Sequence changes in a nanobody against an iron-sulfur cluster biogenesis domain

The target is an FeS cluster biogenesis domain-containing protein, and the sequence shown may be one domain of a longer chain. Proteins of this family help to assemble iron-sulfur clusters and pass them on to other proteins. The binder is a nanobody, a single antibody domain that reaches its target mainly through three loops, CDR1, CDR2 and CDR3. Both chains are numbered sequentially from their first residue, not by an antibody scheme.

Target sequence: MTAPEKVTGVELTEAAQQKASALLAQEGRDDLSLRIAVQPGGCAGLRYQLFFDDRSLDGDLVDEYEGVNLVVDRMSSPYLMGAKIDFADTIESQGFTIDNPNATGSCACGDSFS

Starting nanobody sequence: EVQLVESGGGVVQPGGSLRLSCAASGSTFRIYAMAWYRQAPGKQRELVALIFDDGTTFSADSVKGRFTISRVNAKDTVYLQMNSLRPEDTALYYCYMNVEIDGEPYVYWGQGTLVTVSS

This is the structural model for those sequences.
């Protein structure tokens, strides 16, 4: 049986780890984790939230990366298995991106799983 | 420790139906969520259908109206009824469960059961 390499099932790329770690260093706090959550929203039904969070919730799945912890709540977890969080720093785009194999719909009015 | 055993895969013609099942066994645990994922050759594993402990369900757009997830609470068993099967549904189907053991969350996967849709 094949299982995800990380407990959350979500991968932070090296670029995402470096950027998140740098942002955390600016905060000067060591109690923050990077949380990804999926919420209802948009015309495709689900939206991502990616933010720093000091909470520990029942059922949270946690993976430790260099300089940053990644946290996924148990409601969001099944939607995110196999997802990859990257950081794009190009002339055309700057910011965190999410590549989620579980995203199957598209919508012109907003982002869904992306 | 928890073990998941899938069954029900096989070969079927387009338009046919299959019913997958997955049973959990092992130590005392509380199931929070159960799901089916699939992985076609050369593709990433993707969520197909999901059911939470409160009965709330989700299905991927590609299978809505054709696949139905259900559970039997007394037996810790999840089913996937697959109707109107298409060649693009050919994949290895994996059972998933998110469980709580002694207040801690764990994710378990089954071994996979193969579904082949071809004439």
């Amino acid at each position: 049986m094949t299982a995800p390499e990380k407990v959350t099932g979500v991968e932070l790329t090296e670029a995402a780890q470096q950027k998140a770690s740098a942002l955390l260093a600016q905060e000067g706090r060591d109690d923050l984790s990077l949380r990804i959550a999926v919420q209802p929203g948009g015309c495709a039904g689900l939206r991502y939230q990616l933010f720093f969070d000091d909470r520990s919730l029942d059922g949270d799945l946690v993976d430790e990366y260099e300089g940053v912890n990644l946290v996924v709540d148990r409601m969001s977890s099944p939607y995110l298995m196999g997802a990859k969080i990257d950081f794009a720093d190009t002339i055309e785009s700057q910011g965190f991106t999410i590549d989620n194999p579980n995203a199957t719909g598209s919508c012109a009015c907003g982002d869904s799983f992306s | 420790e928890v073990q998941l055993v899938e069954s029900g895969g096989g070969v079927v013609q387009p338009g046919g139906s299959l019913r997958l099942s997955c049973a959990a066994s092992g130590s005392t645990f509380r199931i929070y969520a159960m799901a089916w994922y699939r992985q076609a050759p050369g593709k990433q594993r993707e969520l197909v259908a999901l059911i939470f402990d409160d009965g709330t369900t989700f299905s991927a757009d590609s299978v809505k109206g054709r696949f139905t997830i259900s559970r039997v609470n007394a037996k810790d068993t999840v089913y996937l009824q697959m109707n109107s099967l298409r060649p693009e549904d050919t994949a290895l189907y994996y059972c998933y469960m998110n469980v709580e053991i002694d207040g801690e969350p764990y994710v378990y996967w089954g071994q996979g059961t193969l579904v082949t849709v071809s004439s």

The site on the target is mixed in character. A short helical stretch offers Ser77, Pro78 and Tyr79, with Met75 and Met81 close by in loops, so much of this surface is greasy. To one side lie Gly59, the strand residue Leu61 and the positively charged Arg74; to the other lie Pro101 and Asn102. The acidic residues Asp58 and Asp60 flank Gly59.

The starting nanobody covers this surface with all three CDRs and part of its framework. Tyr32 in CDR1 rests against target Arg74. In CDR2, Leu50 contacts Pro78 and Tyr79, Phe52 contacts Met75 and Pro78, and Phe58 contacts Tyr79. In CDR3, Tyr96 lies against Pro78 and Met81, Pro105 against Gly59 and Leu61, and Val107 against Met81. From the framework, the side chain of Tyr37 hydrogen-bonds to the backbone of Pro78 and touches Met81, Trp109 also meets Met81, Gln44 meets Pro101, and Leu47 meets Tyr79 and Asn102, with a hydrogen bond from its own backbone to Asn102.

Every structure and outcome below is a prediction model's opinion of the interface, not a laboratory measurement. Each round changes the working design, meaning the best one so far, and a change is kept only if the prediction improves.

The first round changes tyrosine 32 to asparagine in CDR1 and phenylalanine 58 to arginine in CDR2. Against the working design, this variant is predicted to lose on affinity, and by a large margin. Tyr32 had lain against target Arg74 and Phe58 against target Tyr79, but the model reaches no dependable placement for either new side chain. Both changes replace an aromatic ring with a polar or charged group, which may suit these contacts poorly. The pair doesn't show which change matters more.

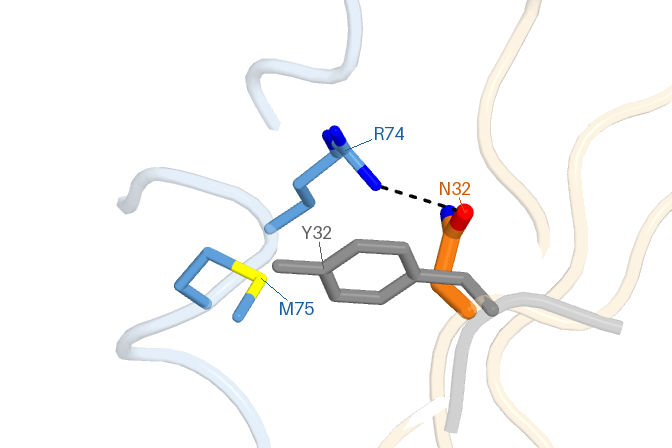
Tyrosine 32 to asparagine, with the old side chain in gray, the new one in orange, and target residues Arg74 and Met75 in blue. In every panel, a dashed line is a polar contact in that particular model; the text counts only contacts that most of the models share.

The next round stays within CDR2, with leucine 50 to isoleucine and phenylalanine 58 to glycine. For this variant, we'd expect binding to be weaker than the working design's. Ile50 still meets target Pro78 but no longer Tyr79, and Gly58 makes only a slight contact with Tyr79, where Phe58 had been firmly placed. A plausible reason is the lost hydrophobic cover over Tyr79, to which both changes contribute.

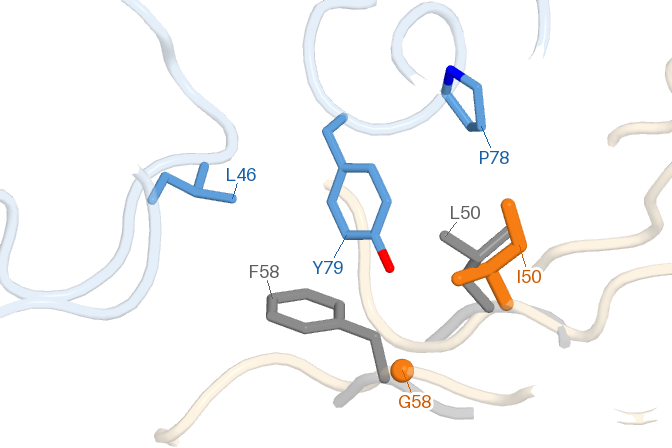
Leucine 50 to isoleucine and phenylalanine 58 to glycine, near target residues Leu46, Pro78 and Tyr79.

Phenylalanine 58 to tyrosine in CDR2 is then combined with valine 107 to threonine in CDR3. Relative to the working design, the pair seems, in the model's view, to strongly disfavor complex formation with the target. Phe58 had contacted target Tyr79 and Val107 had contacted target Met81; neither replacement settles into a reliable position. Threonine brings a polar group to a greasy methionine, which may count against it, but the two changes are not separated here.

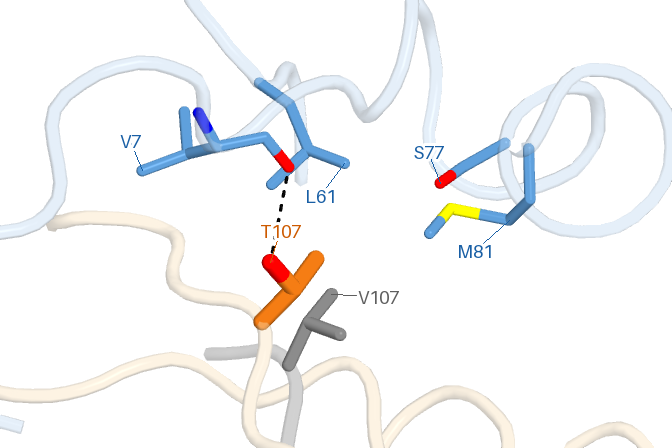
Valine 107 to threonine, near target residues Val7, Leu61, Ser77 and Met81.

Phenylalanine 58 to arginine now returns by itself. In this variant, recognition of the target is predicted to be intact, at about the level of the working design, which stays as it is. The nanobody shifts on the surface. Arg58 only grazes target Pro40, Tyr79 and Ser114, while binder residues Leu47 and Ala60 both gain contact with target Phe113. These new hydrophobic contacts may make up for the lost ring. Since arginine 58 is tolerated alone, the heavy loss in the first round seems to depend on asparagine 32, either by itself or in combination.

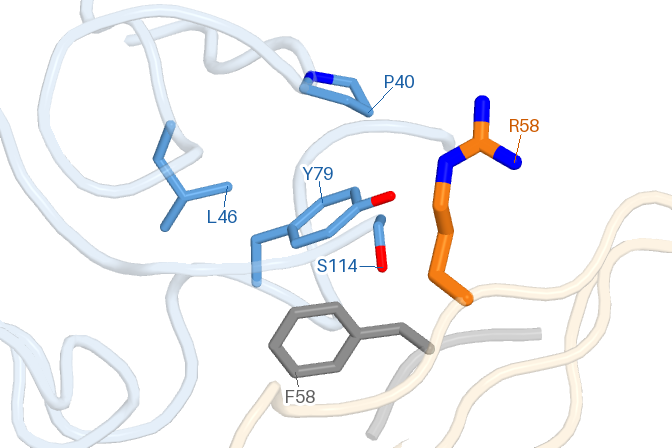
Phenylalanine 58 to arginine, near target residues Pro40, Leu46, Tyr79 and Ser114.

Position 58 changes again, from phenylalanine to histidine, together with asparagine 98 to phenylalanine in CDR3. This variant's engagement with the target likely intensifies, according to the model. His58 keeps the contact with target Tyr79. Asn98 had only brushed target Leu61, Arg74 and Ser77, whereas Phe98 rests firmly on all three, and Tyr32 gains contact with target Gly59. The larger hydrophobic side chain at 98 probably helps, though the pair leaves the share of each change open. Both changes are carried forward, so the working design now has His58 and Phe98.

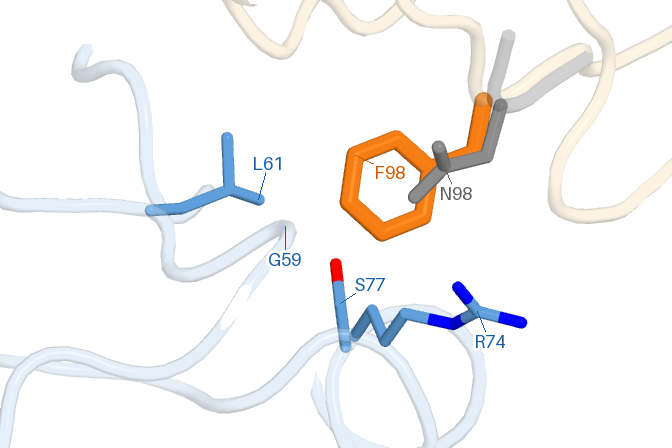
Asparagine 98 to phenylalanine, near target residues Gly59, Leu61, Arg74 and Ser77.

The following round tests phenylalanine 98 to leucine. Against the working design, the variant is predicted to tie on affinity, so Phe98 stays. Leu98 keeps its contacts with target Leu61 and Arg74 but loses Ser77, and Tyr32 loses Gly59. Leucine is also hydrophobic, which may be enough to hold the patch around Leu61.

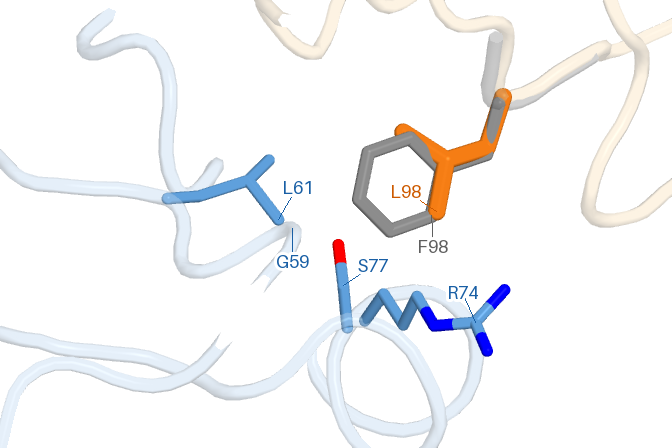
Phenylalanine 98 to leucine, near target residues Gly59, Leu61, Arg74 and Ser77.

At the same position, phenylalanine 98 to glycine removes the side chain altogether. For this variant, we'd expect binding to be weaker than the working design's. Gly98 makes no lasting contact with the target. Tyr32 also loses Gly59, and Phe52 loses Pro78. Binder Glu100 forms a salt bridge with target Arg74, but that gain doesn't appear to cover the loss. The simplest inference is that this position needs a side chain with some hydrophobic bulk.

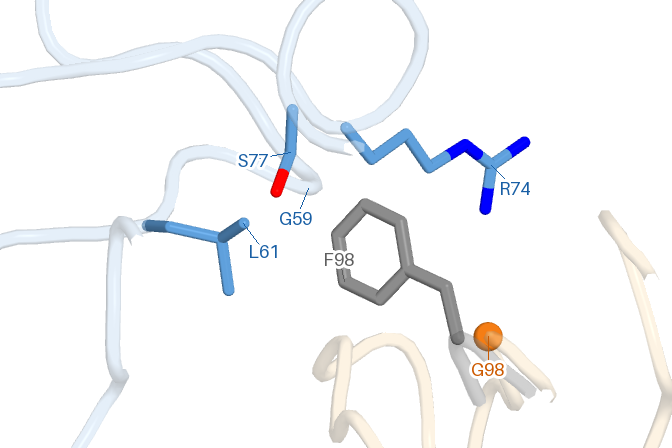
Phenylalanine 98 to glycine, near target residues Gly59, Leu61, Arg74 and Ser77.

Attention moves along CDR3 to proline 105, which becomes valine. Relative to the working design, the change seems to strongly disfavor complex formation with the target, as modelled. Yet Val105 still touches both Gly59 and Leu61, just as Pro105 does. The one listed loss is Tyr32's contact with Gly59, and leucine 98 lost that too without a predicted penalty. The contacts therefore don't explain the size of this drop. Proline is more rigid than valine, so an effect on the loop itself is possible, but nothing here shows it.

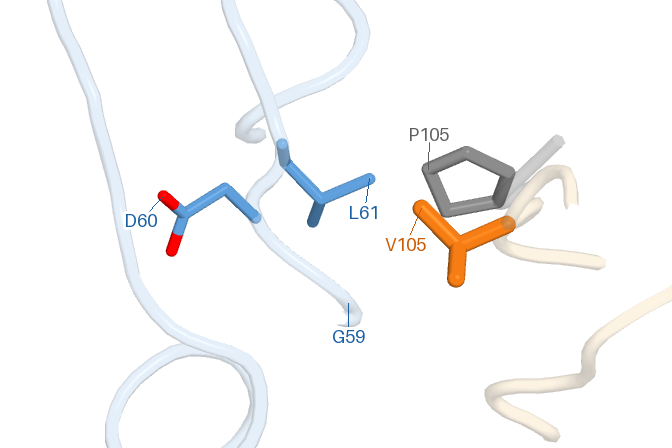
Proline 105 to valine, near target residues Gly59, Asp60 and Leu61.

Phenylalanine 52 to threonine in CDR2 is paired with tyrosine 96 to leucine in CDR3. In this variant, recognition of the target is predicted to be much poorer. Phe52 in the working design meets target Met75, Pro78 and Tyr79; Thr52 keeps only Met75. Tyr96 had covered Pro78 and Met81, and Leu96 merely grazes Met81. The whole nanobody shifts, and Phe98 leaves Leu61 and Arg74 for Pro78 and Met81. Tyr32 loses Gly59, while Glu100 gains a salt bridge with Arg74. Losing two aromatic rings over a greasy surface is a likely cause, but their shares can't be told apart.

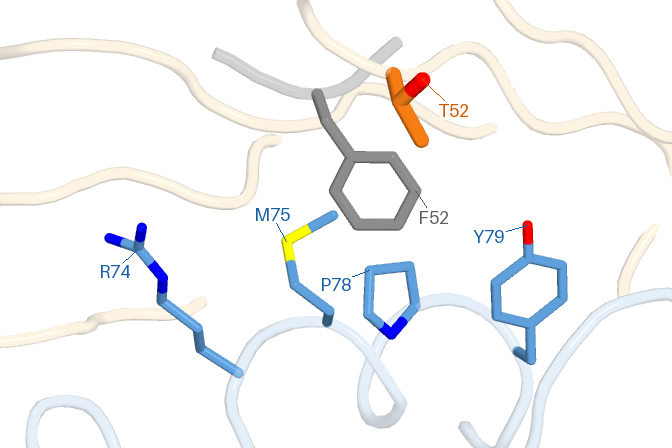
Phenylalanine 52 to threonine, near target residues Arg74, Met75, Pro78 and Tyr79.

Phenylalanine 98 to tyrosine keeps the ring and adds a hydroxyl group. The variant's engagement with the target likely fades, by the model's estimate. On contacts alone this is surprising: Tyr98 keeps Leu61, Arg74 and Ser77, adds Pro78, and its side chain hydrogen-bonds to the backbone of Gly59. The contacts don't account for the result, which is a useful reminder that an extra hydrogen bond need not improve a prediction.

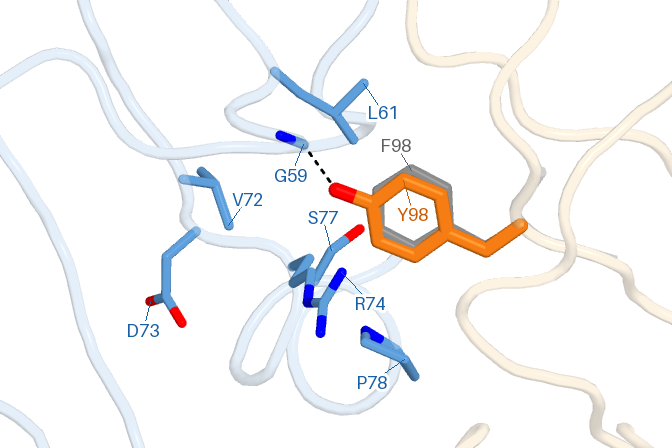
Phenylalanine 98 to tyrosine, near target residues Gly59, Leu61, Val72, Asp73, Arg74, Ser77 and Pro78.

Phenylalanine 52 to arginine is next combined with phenylalanine 98 to valine. Against the working design, this variant is predicted to lose on affinity by a wide margin. Neither new side chain has a placement that can be trusted, so there are no new contacts to read. Arg52 would put a charge where a ring had met Met75, Pro78 and Tyr79, and that is a reasonable suspect. Valine 98 is not tested alone, so its part remains unknown.

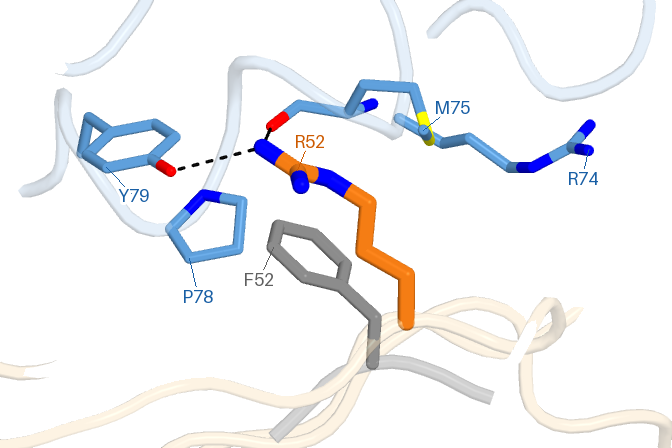
Phenylalanine 52 to arginine, near target residues Arg74, Met75, Pro78 and Tyr79.

Two tyrosines come in together, through phenylalanine 52 to tyrosine and phenylalanine 98 to tyrosine. For this variant, we'd expect binding to be weaker than the working design's. Tyr52 keeps Met75 and its side chain hydrogen-bonds to that residue's backbone, but contact with Pro78 and Tyr79 is gone. Tyr98 again touches Leu61, Arg74 and Ser77 and hydrogen-bonds to the backbone of Gly59. Tyrosine 98 alone already gives a weaker prediction, so this round can't say whether tyrosine 52 does harm of its own.

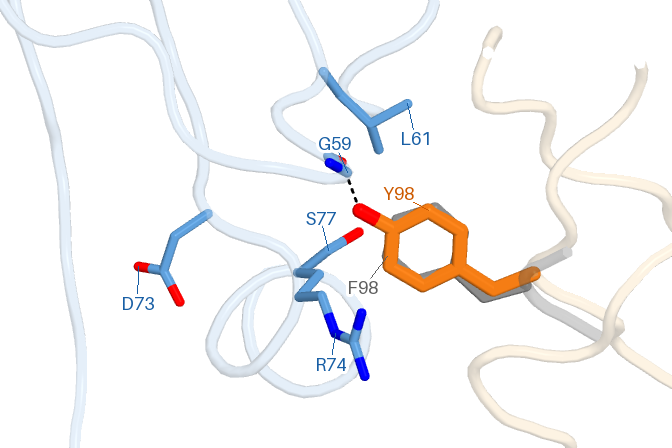
Phenylalanine 98 to tyrosine, near target residues Gly59, Leu61, Asp73, Arg74 and Ser77.

Leucine 50 to proline in CDR2 accompanies proline 105 to leucine in CDR3. Relative to the working design, the pair seems to disfavor complex formation with the target, again as modelled. Pro50 still meets Pro78 and Tyr79, and Leu105 still meets Gly59 and Leu61. Tyr37 even gains contact with Pro78, and Tyr96 gains a hydrogen bond to Ser77. Nothing in these contacts explains the poorer result, and the two changes are not separated.

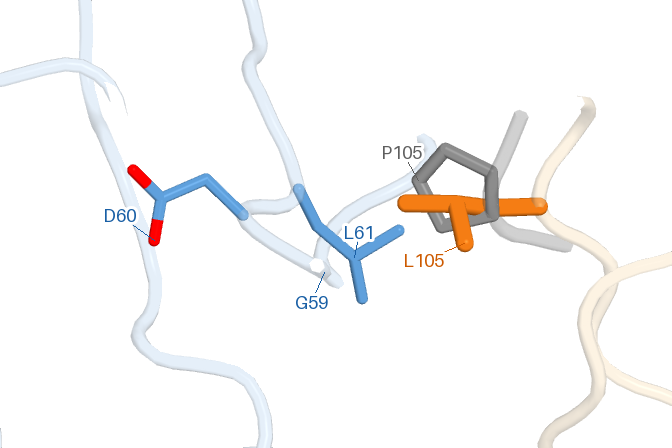
Proline 105 to leucine, near target residues Gly59, Asp60 and Leu61.

Tyrosine 32 to asparagine reappears, this time with leucine 50 to lysine. In this variant, recognition of the target is predicted to be far poorer. Tyr32 had touched Gly59 and Arg74, and Leu50 had touched Pro78 and Tyr79; the model gives no trustworthy position for either replacement. Lysine puts a charge in a largely hydrophobic spot, which may hurt, but asparagine 32 could be as much to blame.

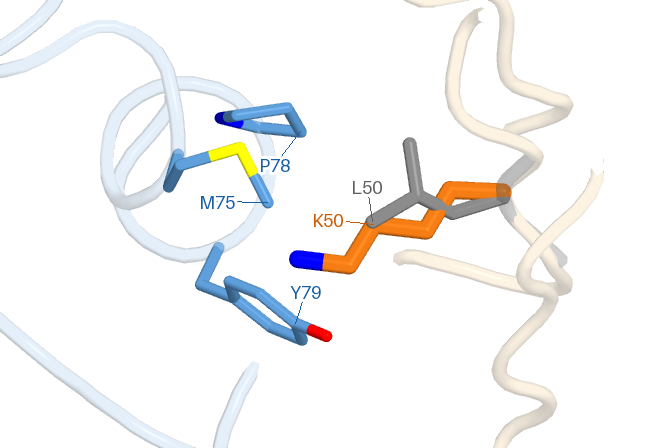
Leucine 50 to lysine, with the variant laid onto the earlier design's pose, near target residues Met75, Pro78 and Tyr79.

Tyrosine 32 to serine is a single change in CDR1. The variant's engagement with the target likely fades, and the predicted drop is large. Ser32 has no dependable placement against Gly59 and Arg74, where Tyr32 had been. Because nothing else changes, the loss can be assigned to this position. Serine is small and has no ring to lay against the arginine, which is the likeliest reason.

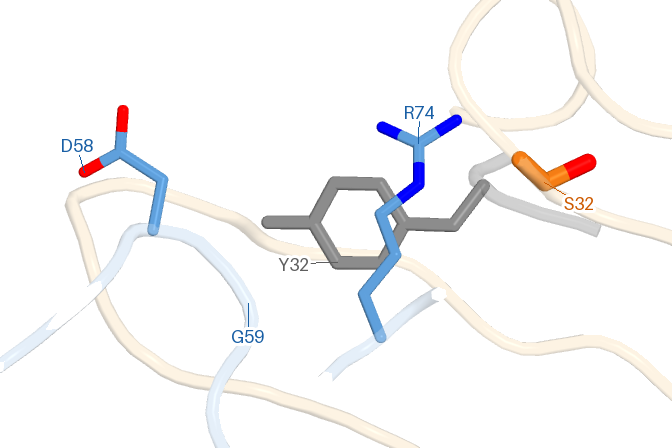
Tyrosine 32 to serine, near target residues Asp58, Gly59 and Arg74.

Glutamate 100 to tyrosine replaces a charged CDR3 side chain with a neutral aromatic one. Against the working design, the variant is predicted to win on affinity. Glu100 had sat close to target Asp58, and two negative charges repel. Tyr100 instead hydrogen-bonds to Asp58 and Arg74, contacts Asp58 and Gly59, and uses its side chain to hydrogen-bond to the backbone of Gly59. Tyr96 gains a hydrogen bond to Ser77 and Phe98 gains contact with Gly59, while Tyr32 gives up Gly59. Relief of the charge clash probably contributes. Tyr100 is carried forward alongside His58 and Phe98.

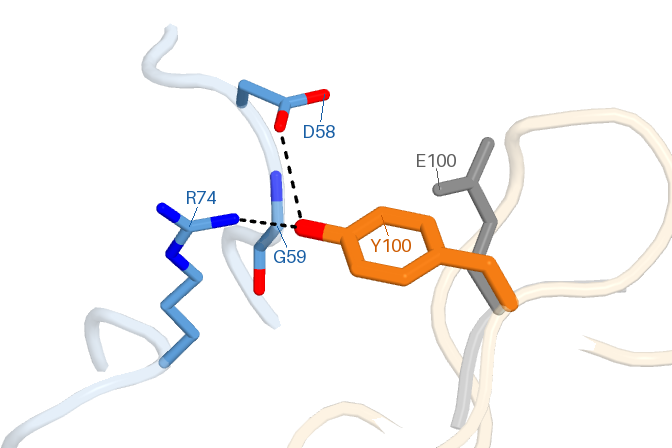
Glutamate 100 to tyrosine, near target residues Asp58, Gly59 and Arg74.

On this updated design, phenylalanine 52 to leucine is combined with valine 107 to threonine. For this variant, we'd expect binding to be much weaker than the working design's. Phe52 had met Met75 and Pro78, and Val107 had met Met81, but neither replacement is placed with any certainty. Threonine 107 now appears in two pairs with large predicted losses, which hints that a polar group is unwelcome beside Met81, without proving it.

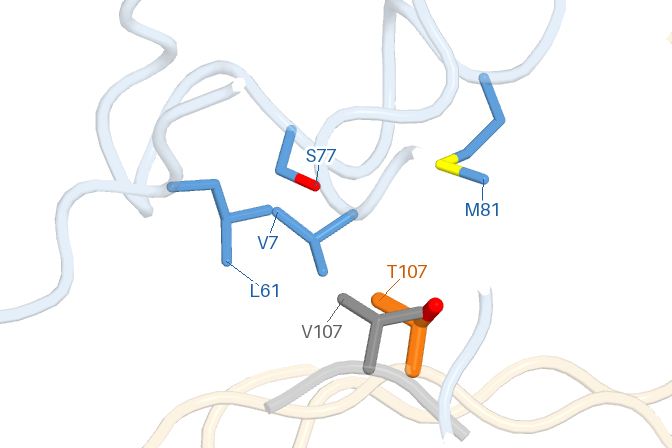
Valine 107 to threonine, near target residues Val7, Leu61, Ser77 and Met81.

Phenylalanine 52 to valine is joined by phenylalanine 98 to aspartate. Relative to the working design, the pair seems to strongly disfavor complex formation with the target, on the model's reading. Phe98 had covered Gly59, Leu61, Arg74 and Ser77, and no reliable position emerges for Asp98 or for Val52. A small charged group is a poor substitute for a ring against Leu61, even with Arg74 nearby, though valine 52 may share the blame.

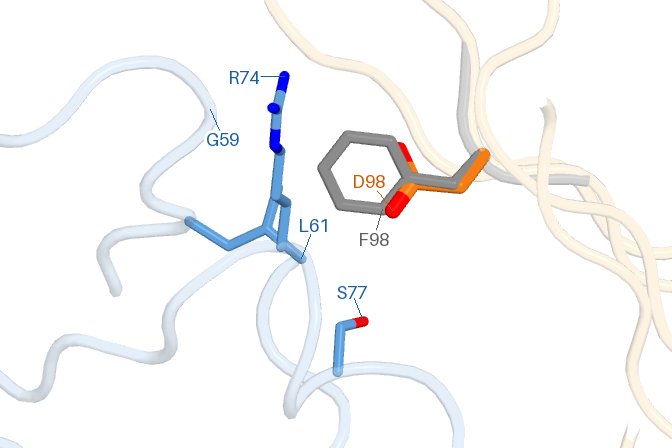
Phenylalanine 98 to aspartate, with the variant laid onto the earlier design's pose, near target residues Gly59, Leu61, Arg74 and Ser77.

The best design overall is therefore the one carrying histidine 58, phenylalanine 98 and tyrosine 100. It is predicted to bind far better than the starting nanobody, and its modelled interface is a confident one. One blemish remains: binder Arg30 sits close to target Arg74, a pairing of like charges.

Final nanobody sequence: EVQLVESGGGVVQPGGSLRLSCAASGSTFRIYAMAWYRQAPGKQRELVALIFDDGTTHSADSVKGRFTISRVNAKDTVYLQMNSLRPEDTALYYCYMFVYIDGEPYVYWGQGTLVTVSS

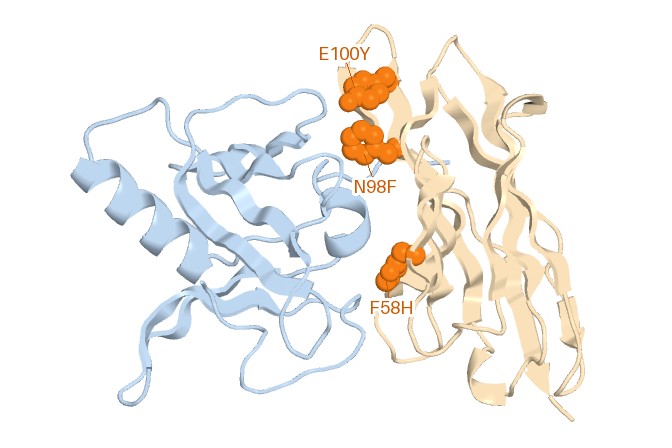
The whole final complex, with the target in pale blue, the nanobody in pale orange, and the side chains that differ from the start as orange spheres.

Taken together, the predictions favor a binder that lays hydrophobic and aromatic side chains over the greasy surface formed by target Met75, Pro78, Tyr79 and Met81, and places well-matched CDR3 residues around Gly59, Leu61 and Arg74. Tyrosine at 32 has the clearest support in CDR1, since serine alone brings a large predicted loss and asparagine fares badly in both of its pairs. Position 98 favors phenylalanine, with leucine about as good; glycine and, less explicably, tyrosine are weaker. At 100, a neutral tyrosine that can hydrogen-bond is preferred to glutamate, whose charge lies near Asp58. Proline 105 is best kept, as valine alone is heavily penalized for reasons the contacts don't reveal.

Other lessons are less certain. Phenylalanine 52 looks important, because every replacement tried there accompanies a poorer prediction, but always with a second change. The same doubt covers leucine 50, tyrosine 96 and valine 107, where keeping the original hydrophobic or aromatic residue is the safer choice. Position 58 is more forgiving: arginine alone is tolerated, and histidine belongs to the best design, though its own contribution is never isolated. What the predictions advise against, above all, is removing the ring at 32, stripping position 98 of its side chain, or placing a negative charge beside Asp58. Small polar or charged groups in the greasy center are also best avoided, though that advice rests on paired changes.